Student: What is the starting design, and how does it sit on its target, a DUF3168 domain-containing protein from Desulfovibrionaceae?

Target: MTHLIMKSIKTLFESHIKGDSENDIAELLAPKQGYETLQSVQVFEDAIPDKKSDEAAYPCLVIRWVEGTEDDDSATETFEVLVCAFSDEGREIAESWAGVIAGRVRSILRQTRLIGGNRFQRVGDIKSINAKFDPGEKHFSHHYVTIRSQWQYPLPDITSMEG

Starting minibinder, 85 residues: SRPLTSYEKLMETMVIVRDVLKKHGLKNLNLRDPKHREIFKEILKEVEKKFGRKLTKDEKKIVKIIAEDFDEEAEFFVERYLEKQ

Backbone model:
């Protein structure tokens, strides 16, 4: 189920890349660098592809499985959406754009209770975790915000498995 | 006077959005509501005044996104920015 939830989360965000006033689909857009030019935020599973430059890959969302728990009745799996921003103008602008994109990610998640053909239900809180960097670090052009959500699905009944 | 940096443009936009939303007693915009569309025009005029020029189509979309998704974390960014001023 983990891979199906990951693809369902990716599909959710990709459906918001293109605004559509007739369907009330919110846009998931951010400037590539600076303020003046928008582009669609890319969505990746697990990691940014190795051969993409920062200019080609950023801004992006990376969908990651964190952990799963289950009892006899259901499984709950925690996923994170890693919001990735880059600006060679400095980390302050990258941080601010990561915040803008994260706001849109939270808004989409708040509006969405069911994904994957209604198989997976969002439960619990949506949590945002801001990345921290030492001011002297060489990664000052990058900023990341993690948004965690939990997705629950029922498990087969033991009686059903027997019969 | 010097031109605004990209960071300053973004943060001044957030300040204007926050202030206009507060003026109208709103947490964020819903552009399906005609009253909110008029408030959005007000926000655009204030941002253009701050920038000293007309906004591009893409810049108007940025303002739209900020206004639609404005929340407590956007407020935190605004407050931190204003404390540095």
């Amino acid at each position: 189920m983990t891979h199906l939830i990951m693809k369902s989360i990716k599909t959710l965000f990709e459906s918001h890349i293109k605004g559509d006033s007739e369907n009330d689909i919110a846009e998931l857009l951010a400037p590539k660098q600076g303020y003046e030019t928008l582009q669609s935020v890319q969505v990746f599973e697990d990691a940014i592809p190795d051969k993409k430059s920062d200019e080609a890959a950023y801004p992006c969302l990376v969908i990651r499985w964190v952990e799963g728990t289950e009892d006899d009745d259901s499984a709950t799996e925690t996923f994170e959406v890693l919001v990735c921003a880059f600006s060679d103008e400095g980390r302050e602008i990258a941080e601010s754009w990561a915040g803008v994109i994260a706001g849109r990610v939270r808004s989409i998640l708040r509006q969405t209770r069911l994904i994957g053909g209604n198989r997976f239900q969002r439960v619990g809180d949506i949590k945002s975790i801001n990345a921290k960097f030492d001011p002297g670090e060489k990664h000052f052009s990058h900023h990341y915000v993690t948004i965690r959500s939990q997705w629950q699905y029922p498990l087969p009944d033991i009686t059903s498995m027997e019969g | 006077s010097r031109p605004l940096t990209s960071y300053e443009k973004l943060m001044e936009t957030m300040v204007i959005v926050r202030d206009v939303l507060k003026k109208h007693g709103l947490k964020n915009l819903n552009l399906r509501d005609p009253k909110h569309r008029e408030i959005f025009k007000e926000i655009l005029k204030e941002v253009e005044k701050k920038f000293g020029r007309k906004l591009t189509k893409d810049e108007k979309k940025i303002v739209k996104i900020i206004a639609e998704d404005f929340d407590e974390e956007a407020e935190f960014f605004v407050e931190r920015y204003l404390e540095k001023q």

Tutor: Binder helices 1 and 3 lay Leu10, Ile62 and Ile66 against a hydrophobic patch formed by target Tyr35, Leu38, Trp97 and Val100. The binder's acidic Glu68, Asp69, Asp71 and Glu73 face target Arg104 and Arg106, while helix 4 reaches target Glu92 and Glu95. However plausible, all these structures and binding effects are computed, not measured.

Student: What does p.Arg32His/p.Glu59His do to the binder in the first round?

Tutor: Predicted affinity falls sharply. Loop residue Arg32 originally forms a salt bridge with target Asp24, which a mostly neutral histidine would probably weaken. Glu59, on helix 3, lies against target Tyr35 and Glu36. The variant cannot be placed reliably, so its contacts are unknown.

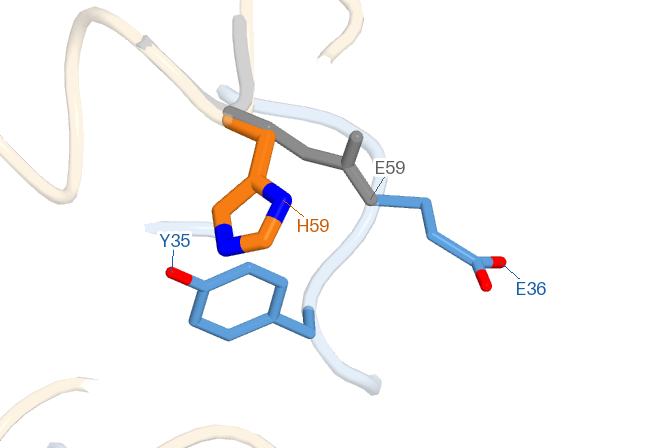
Mutation p.Glu59His overlaid on the earlier pose near target Tyr35 and Glu36, with the old side chain gray, the new orange and target residues blue. Dashes in these pictures mark polar contacts in a single prediction; the text counts only contacts that most of the models share.

Student: What about p.Ala74Asn/p.Phe77Leu?

Tutor: Predicted affinity rises, and this becomes the working design. On helix 4, Asn74 grazes target Gly99 and Val100, where alanine has no lasting contact. Leu77 keeps phenylalanine's contact with target Glu95 but leaves Gly99, and binder Asp71 gains a salt bridge to target Arg110. The helix may settle more comfortably, though neither mutation can be credited alone.

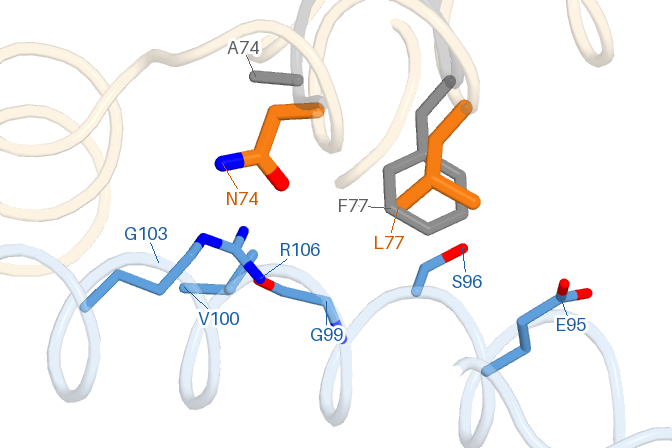
Mutations p.Ala74Asn/p.Phe77Leu beside target Glu95, Gly99 and Val100.

Student: And p.Glu59Leu/p.Val63Tyr?

Tutor: This is a far poorer predicted binder, with no dependable placement. Leucine removes a like charge near target Glu36, which ought to help, so the old contacts offer little explanation. Tyrosine might crowd target Tyr35, which Val63 on helix 3 only brushes.

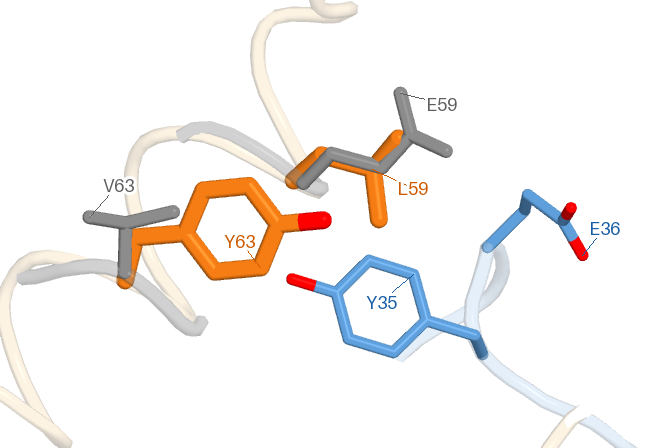
Mutations p.Glu59Leu/p.Val63Tyr on the earlier pose, near target Tyr35 and Glu36.

Student: How does p.Ser6Gly/p.Glu59Ser fare?

Tutor: It is predicted to be severely damaging, leaving the pose uncertain. Ser6 touches target Gly34 and hydrogen-bonds to Glu89; glycine lacks its hydroxyl and may loosen helix 1. Replacing binder Glu59 again accompanies a large loss, suggesting that it matters, though it never changes alone.

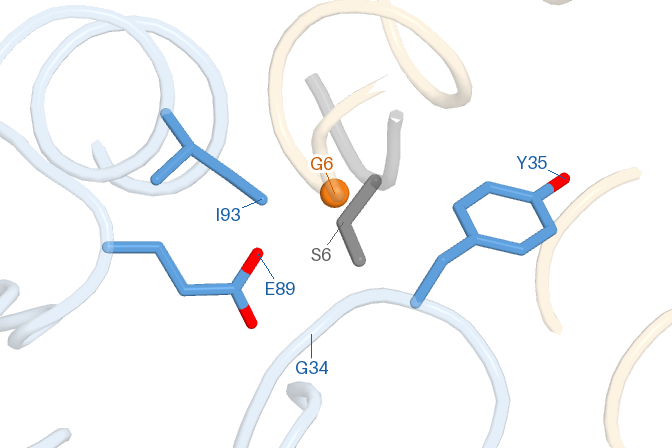
Mutation p.Ser6Gly on the earlier pose, near target Gly34 and Glu89.

Student: What happens with p.Ile62Ser/p.Arg80Val?

Tutor: Predicted affinity is much lower, and no trustworthy pose emerges. Ile62 nestles among target Tyr35, Leu38 and Trp97, a greasy spot that small, polar serine probably fills poorly. Valine also cannot reproduce the salt bridge from Arg80, on helix 4, to target Glu95.

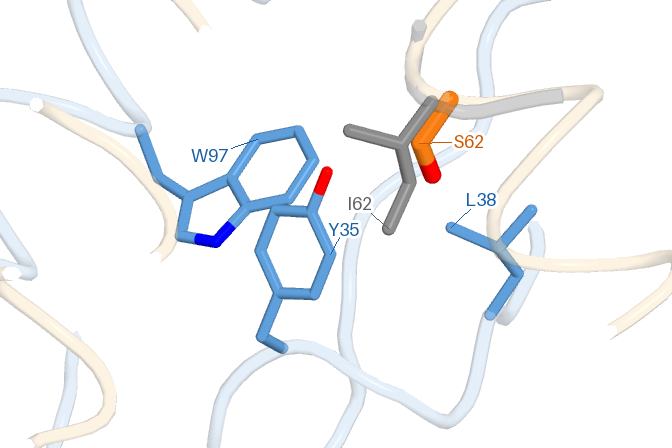
Mutation p.Ile62Ser on the earlier pose, among target Tyr35, Leu38 and Trp97.

Student: And the round with p.Val63Pro/p.Phe76Lys?

Tutor: The pair is predicted to be advantageous and is carried forward. Pro63 skims target Tyr35 as valine does, and neither residue at helix 4 position 76 holds a target contact, so the effect is probably indirect. Binder Tyr7, Leu10 and Glu73 gain contacts with target Ser96, Val100 and Ser128, respectively. Meanwhile Leu10 leaves target Tyr35, and binder Asp58 loses its hydrogen bond to target Leu38.

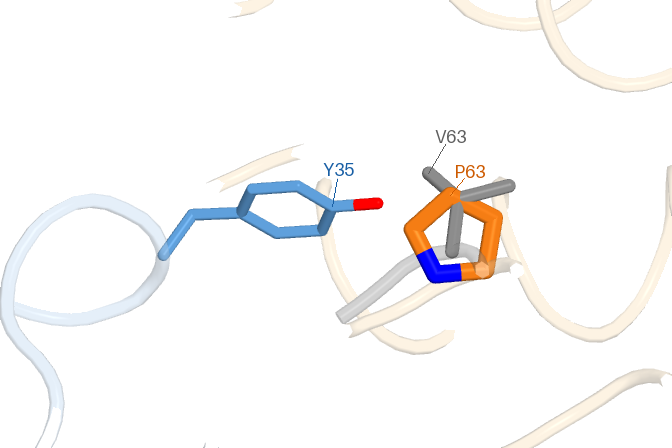
Mutation p.Val63Pro beside target Tyr35.

Student: What does p.Thr13Met/p.Ile62Asp do?

Tutor: Predicted affinity falls steeply, with the pose unresolved. Methionine lacks the hydroxyl of Thr13, which hydrogen-bonds from helix 1 to target Tyr35. Asp62 would bring a charge against target Leu38 and Trp97, where shedding its water is likely costly.

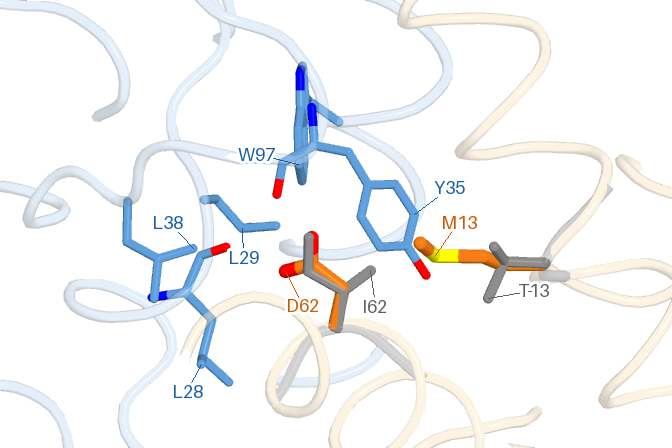
Mutations p.Thr13Met/p.Ile62Asp on the earlier pose, near target Tyr35, Leu38 and Trp97.

Student: How about p.Asp69Glu/p.Glu73Ser?

Tutor: It makes a much poorer predicted binder. On helix 3, Glu69 keeps aspartate's salt bridge to target Arg104 and hydrogen bond to Ser107, but loses the Gly103 contact and the bond to Arg104's backbone. On helix 4, Ser73 scarcely reaches target Arg106, whereas glutamate rests against it and Ser128. Binder Leu10 also leaves target Val100, and Asn74 loses a hydrogen bond to target Gly99. Side-chain length may matter at both mutated sites.

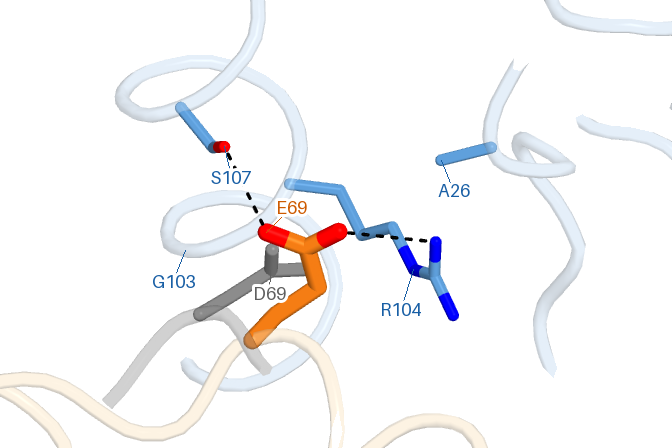
Mutation p.Asp69Glu beside target Gly103, Arg104 and Ser107.

Student: And p.Met14Phe/p.Phe70Tyr?

Tutor: Predicted affinity is higher, so both join the working design. On helix 1, Phe14 sits against target Val100, which methionine only grazes, while loop position 70 has no stable target contact either way. Fuller hydrophobic packing is a plausible cause, but is not isolated. Elsewhere, binder Arg32 regains its bridge to target Asp24, while binder Ser6, Lys9 and Arg53 lose interactions with target Glu89, Tyr35 and Glu36, respectively.

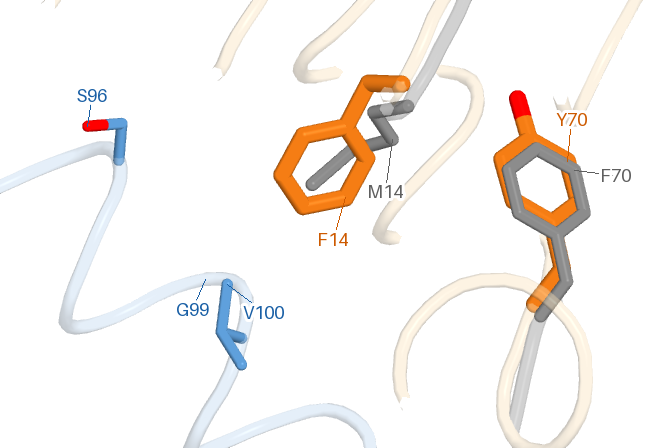
Mutations p.Met14Phe/p.Phe70Tyr with target Ser96, Gly99 and Val100.

Student: What comes of p.Glu68Trp/p.Lys84Arg?

Tutor: The combination is predicted to be highly damaging. Position 68, on helix 3, trades its salt bridge with target Arg104 for contact with Ile25. Arg84, on helix 4, preserves lysine's bridge to target Glu92, so the lost charge pair seems the likelier cause.

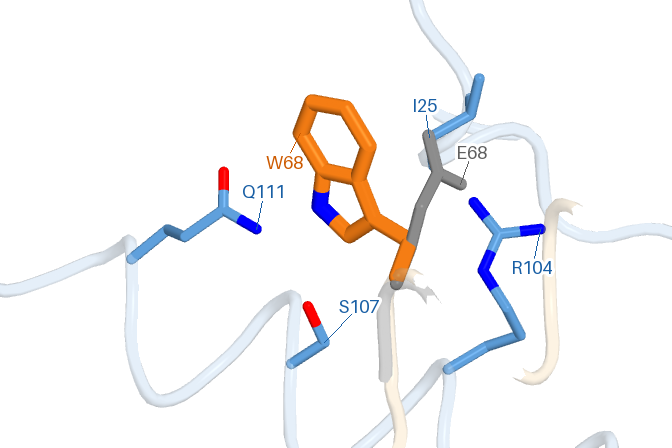
Mutation p.Glu68Trp near target Ile25 and Arg104.

Student: What about p.Phe14Tyr/p.Ile62Met?

Tutor: Predicted affinity is about unchanged, and the working design stays. Either ring at 14 meets target Val100. Ile62 now touches target Pro31 and Leu38, whereas methionine touches Pro31, Tyr35 and Val100. That may offset the contacts binder Leu10, Met11 and Ile66 lose with target Trp97, Ser96 and Val100.

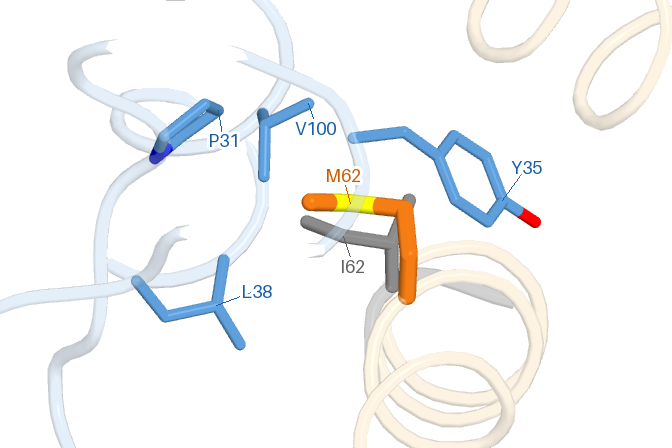
Mutation p.Ile62Met among target Pro31, Tyr35, Leu38 and Val100.

Student: And p.Tyr7Phe/p.Glu73Asp?

Tutor: Predicted affinity is far lower, without a credible pose. Tyr7, on helix 1, lies against target Glu92, Ile93 and Ser96, contacts that reveal no clear need for its hydroxyl. The shorter Asp73 may struggle to reach target Arg106 and Ser128, as serine does.

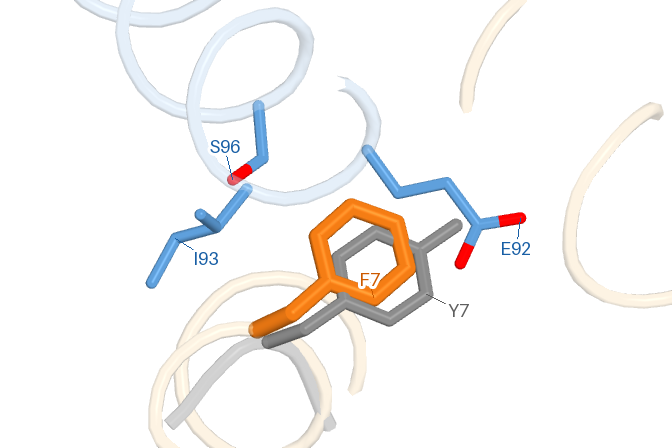
Mutation p.Tyr7Phe on the earlier pose, beside target Glu92, Ile93 and Ser96.

Student: How does p.Glu68Tyr/p.Asp71Glu turn out?

Tutor: It is a far poorer predicted binder. In the loop, Glu71 keeps aspartate's bridges to target Arg106 and Arg110, though its packing shifts from Arg110 to Arg106. Tyr68, like tryptophan, abandons target Arg104 for Ile25, again suggesting that the acid matters. Contacts also shift elsewhere, with binder Tyr7, Leu10 and Met11 losing some and Lys9, Arg53 and Ile62 gaining others.

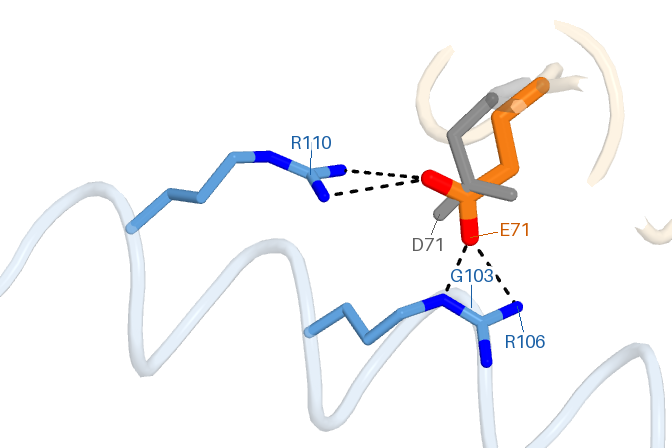
Mutation p.Asp71Glu beside target Arg106 and Arg110.

Student: What does p.Met11Arg/p.Arg32Val do?

Tutor: It is predicted to be very damaging, and the variant's placement is unclear. Met11, on helix 1, rests on target Ser96, where a charged arginine may fit poorly. Val32 cannot supply the salt bridge to target Asp24. Either could be responsible.

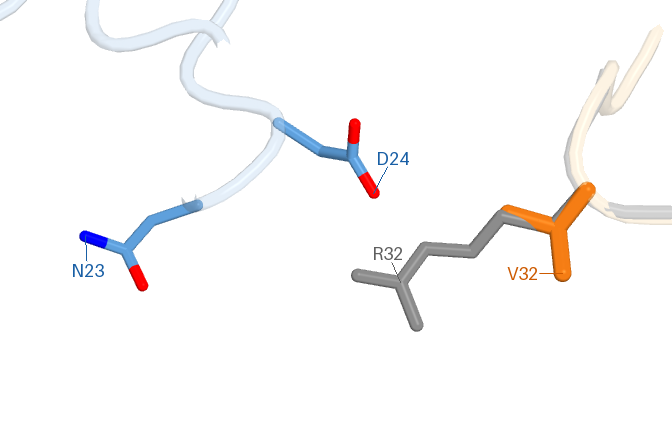
Mutation p.Arg32Val on the earlier pose, near target Asn23 and Asp24.

Student: And p.Leu10Ile/p.Arg80Asp?

Tutor: The pair is predicted to be tolerated, with no clear gain, and is not kept. Ile10 retains leucine's contacts with target Ser96 and Trp97 but not Val100. Position 80 loses its bridge to target Glu95, and binder Lys84 its bridge to target Glu92. Those bridges therefore look dispensable, pointing toward Ser62 as the trouble in the p.Ile62Ser/p.Arg80Val round.

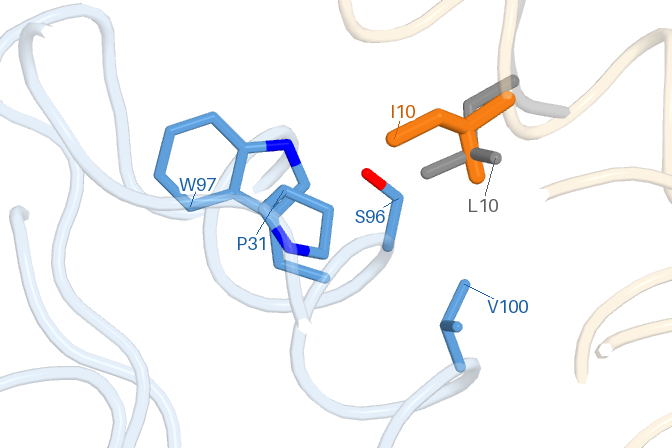
Mutation p.Leu10Ile near target Ser96, Trp97 and Val100.

Student: What happens with p.Leu10Gly/p.Glu73Tyr?

Tutor: Predicted affinity falls a long way, and no reliable pose remains. Glycine removes the side chain covering target Ser96, Trp97 and Val100, probably leaving a gap. Bulky, neutral tyrosine may also suit target Arg106 and Ser128 less well than glutamate.

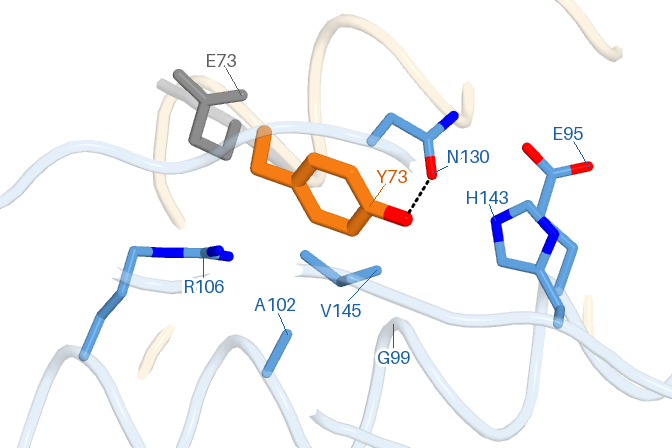
Mutation p.Glu73Tyr near target Gly99, Arg106 and Asn130.

Student: Which design is best overall?

Tutor: The one carrying p.Met14Phe/p.Val63Pro/p.Phe70Tyr/p.Ala74Asn/p.Phe76Lys/p.Phe77Leu. Its predicted affinity is far higher than the starting design's, and its interface is modelled with confidence.

Final sequence: SRPLTSYEKLMETFVIVRDVLKKHGLKNLNLRDPKHREIFKEILKEVEKKFGRKLTKDEKKIPKIIAEDYDEENEKLVERYLEKQ

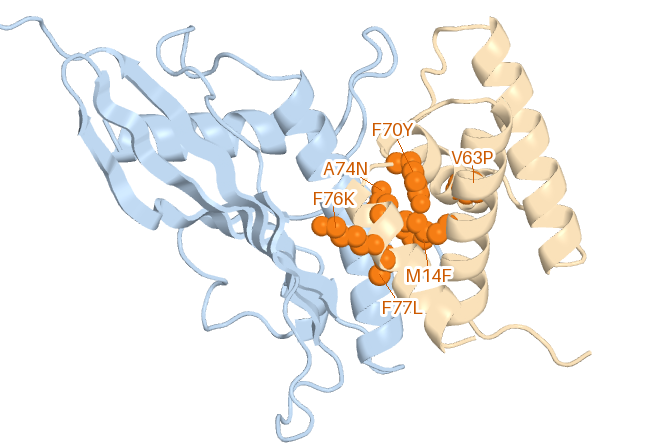
The final complex, with the target pale blue, the binder pale orange and side chains that differ from the start as orange spheres.

Student: So what does this target want from a binder?

Tutor: Because mutations come in pairs, single-position lessons are inferences. The predictions favor substantial hydrophobic side chains at binder positions 10 and 62, with an aromatic ring at 14, covering the patch around target Leu38, Trp97 and Val100. They also favor acids facing target Arg104, Arg106 and Arg110: glutamate at binder positions 68 and 73, and aspartate at 69 and 71. Binder Tyr7, Met11, Arg32 and Glu59 seem worth keeping, whereas the salt bridges from 80 and 84 look optional. The predictions argue against glycine at 10, small polar or acidic residues at 62, aromatics at 68, and shorter or bulkier replacements at 73.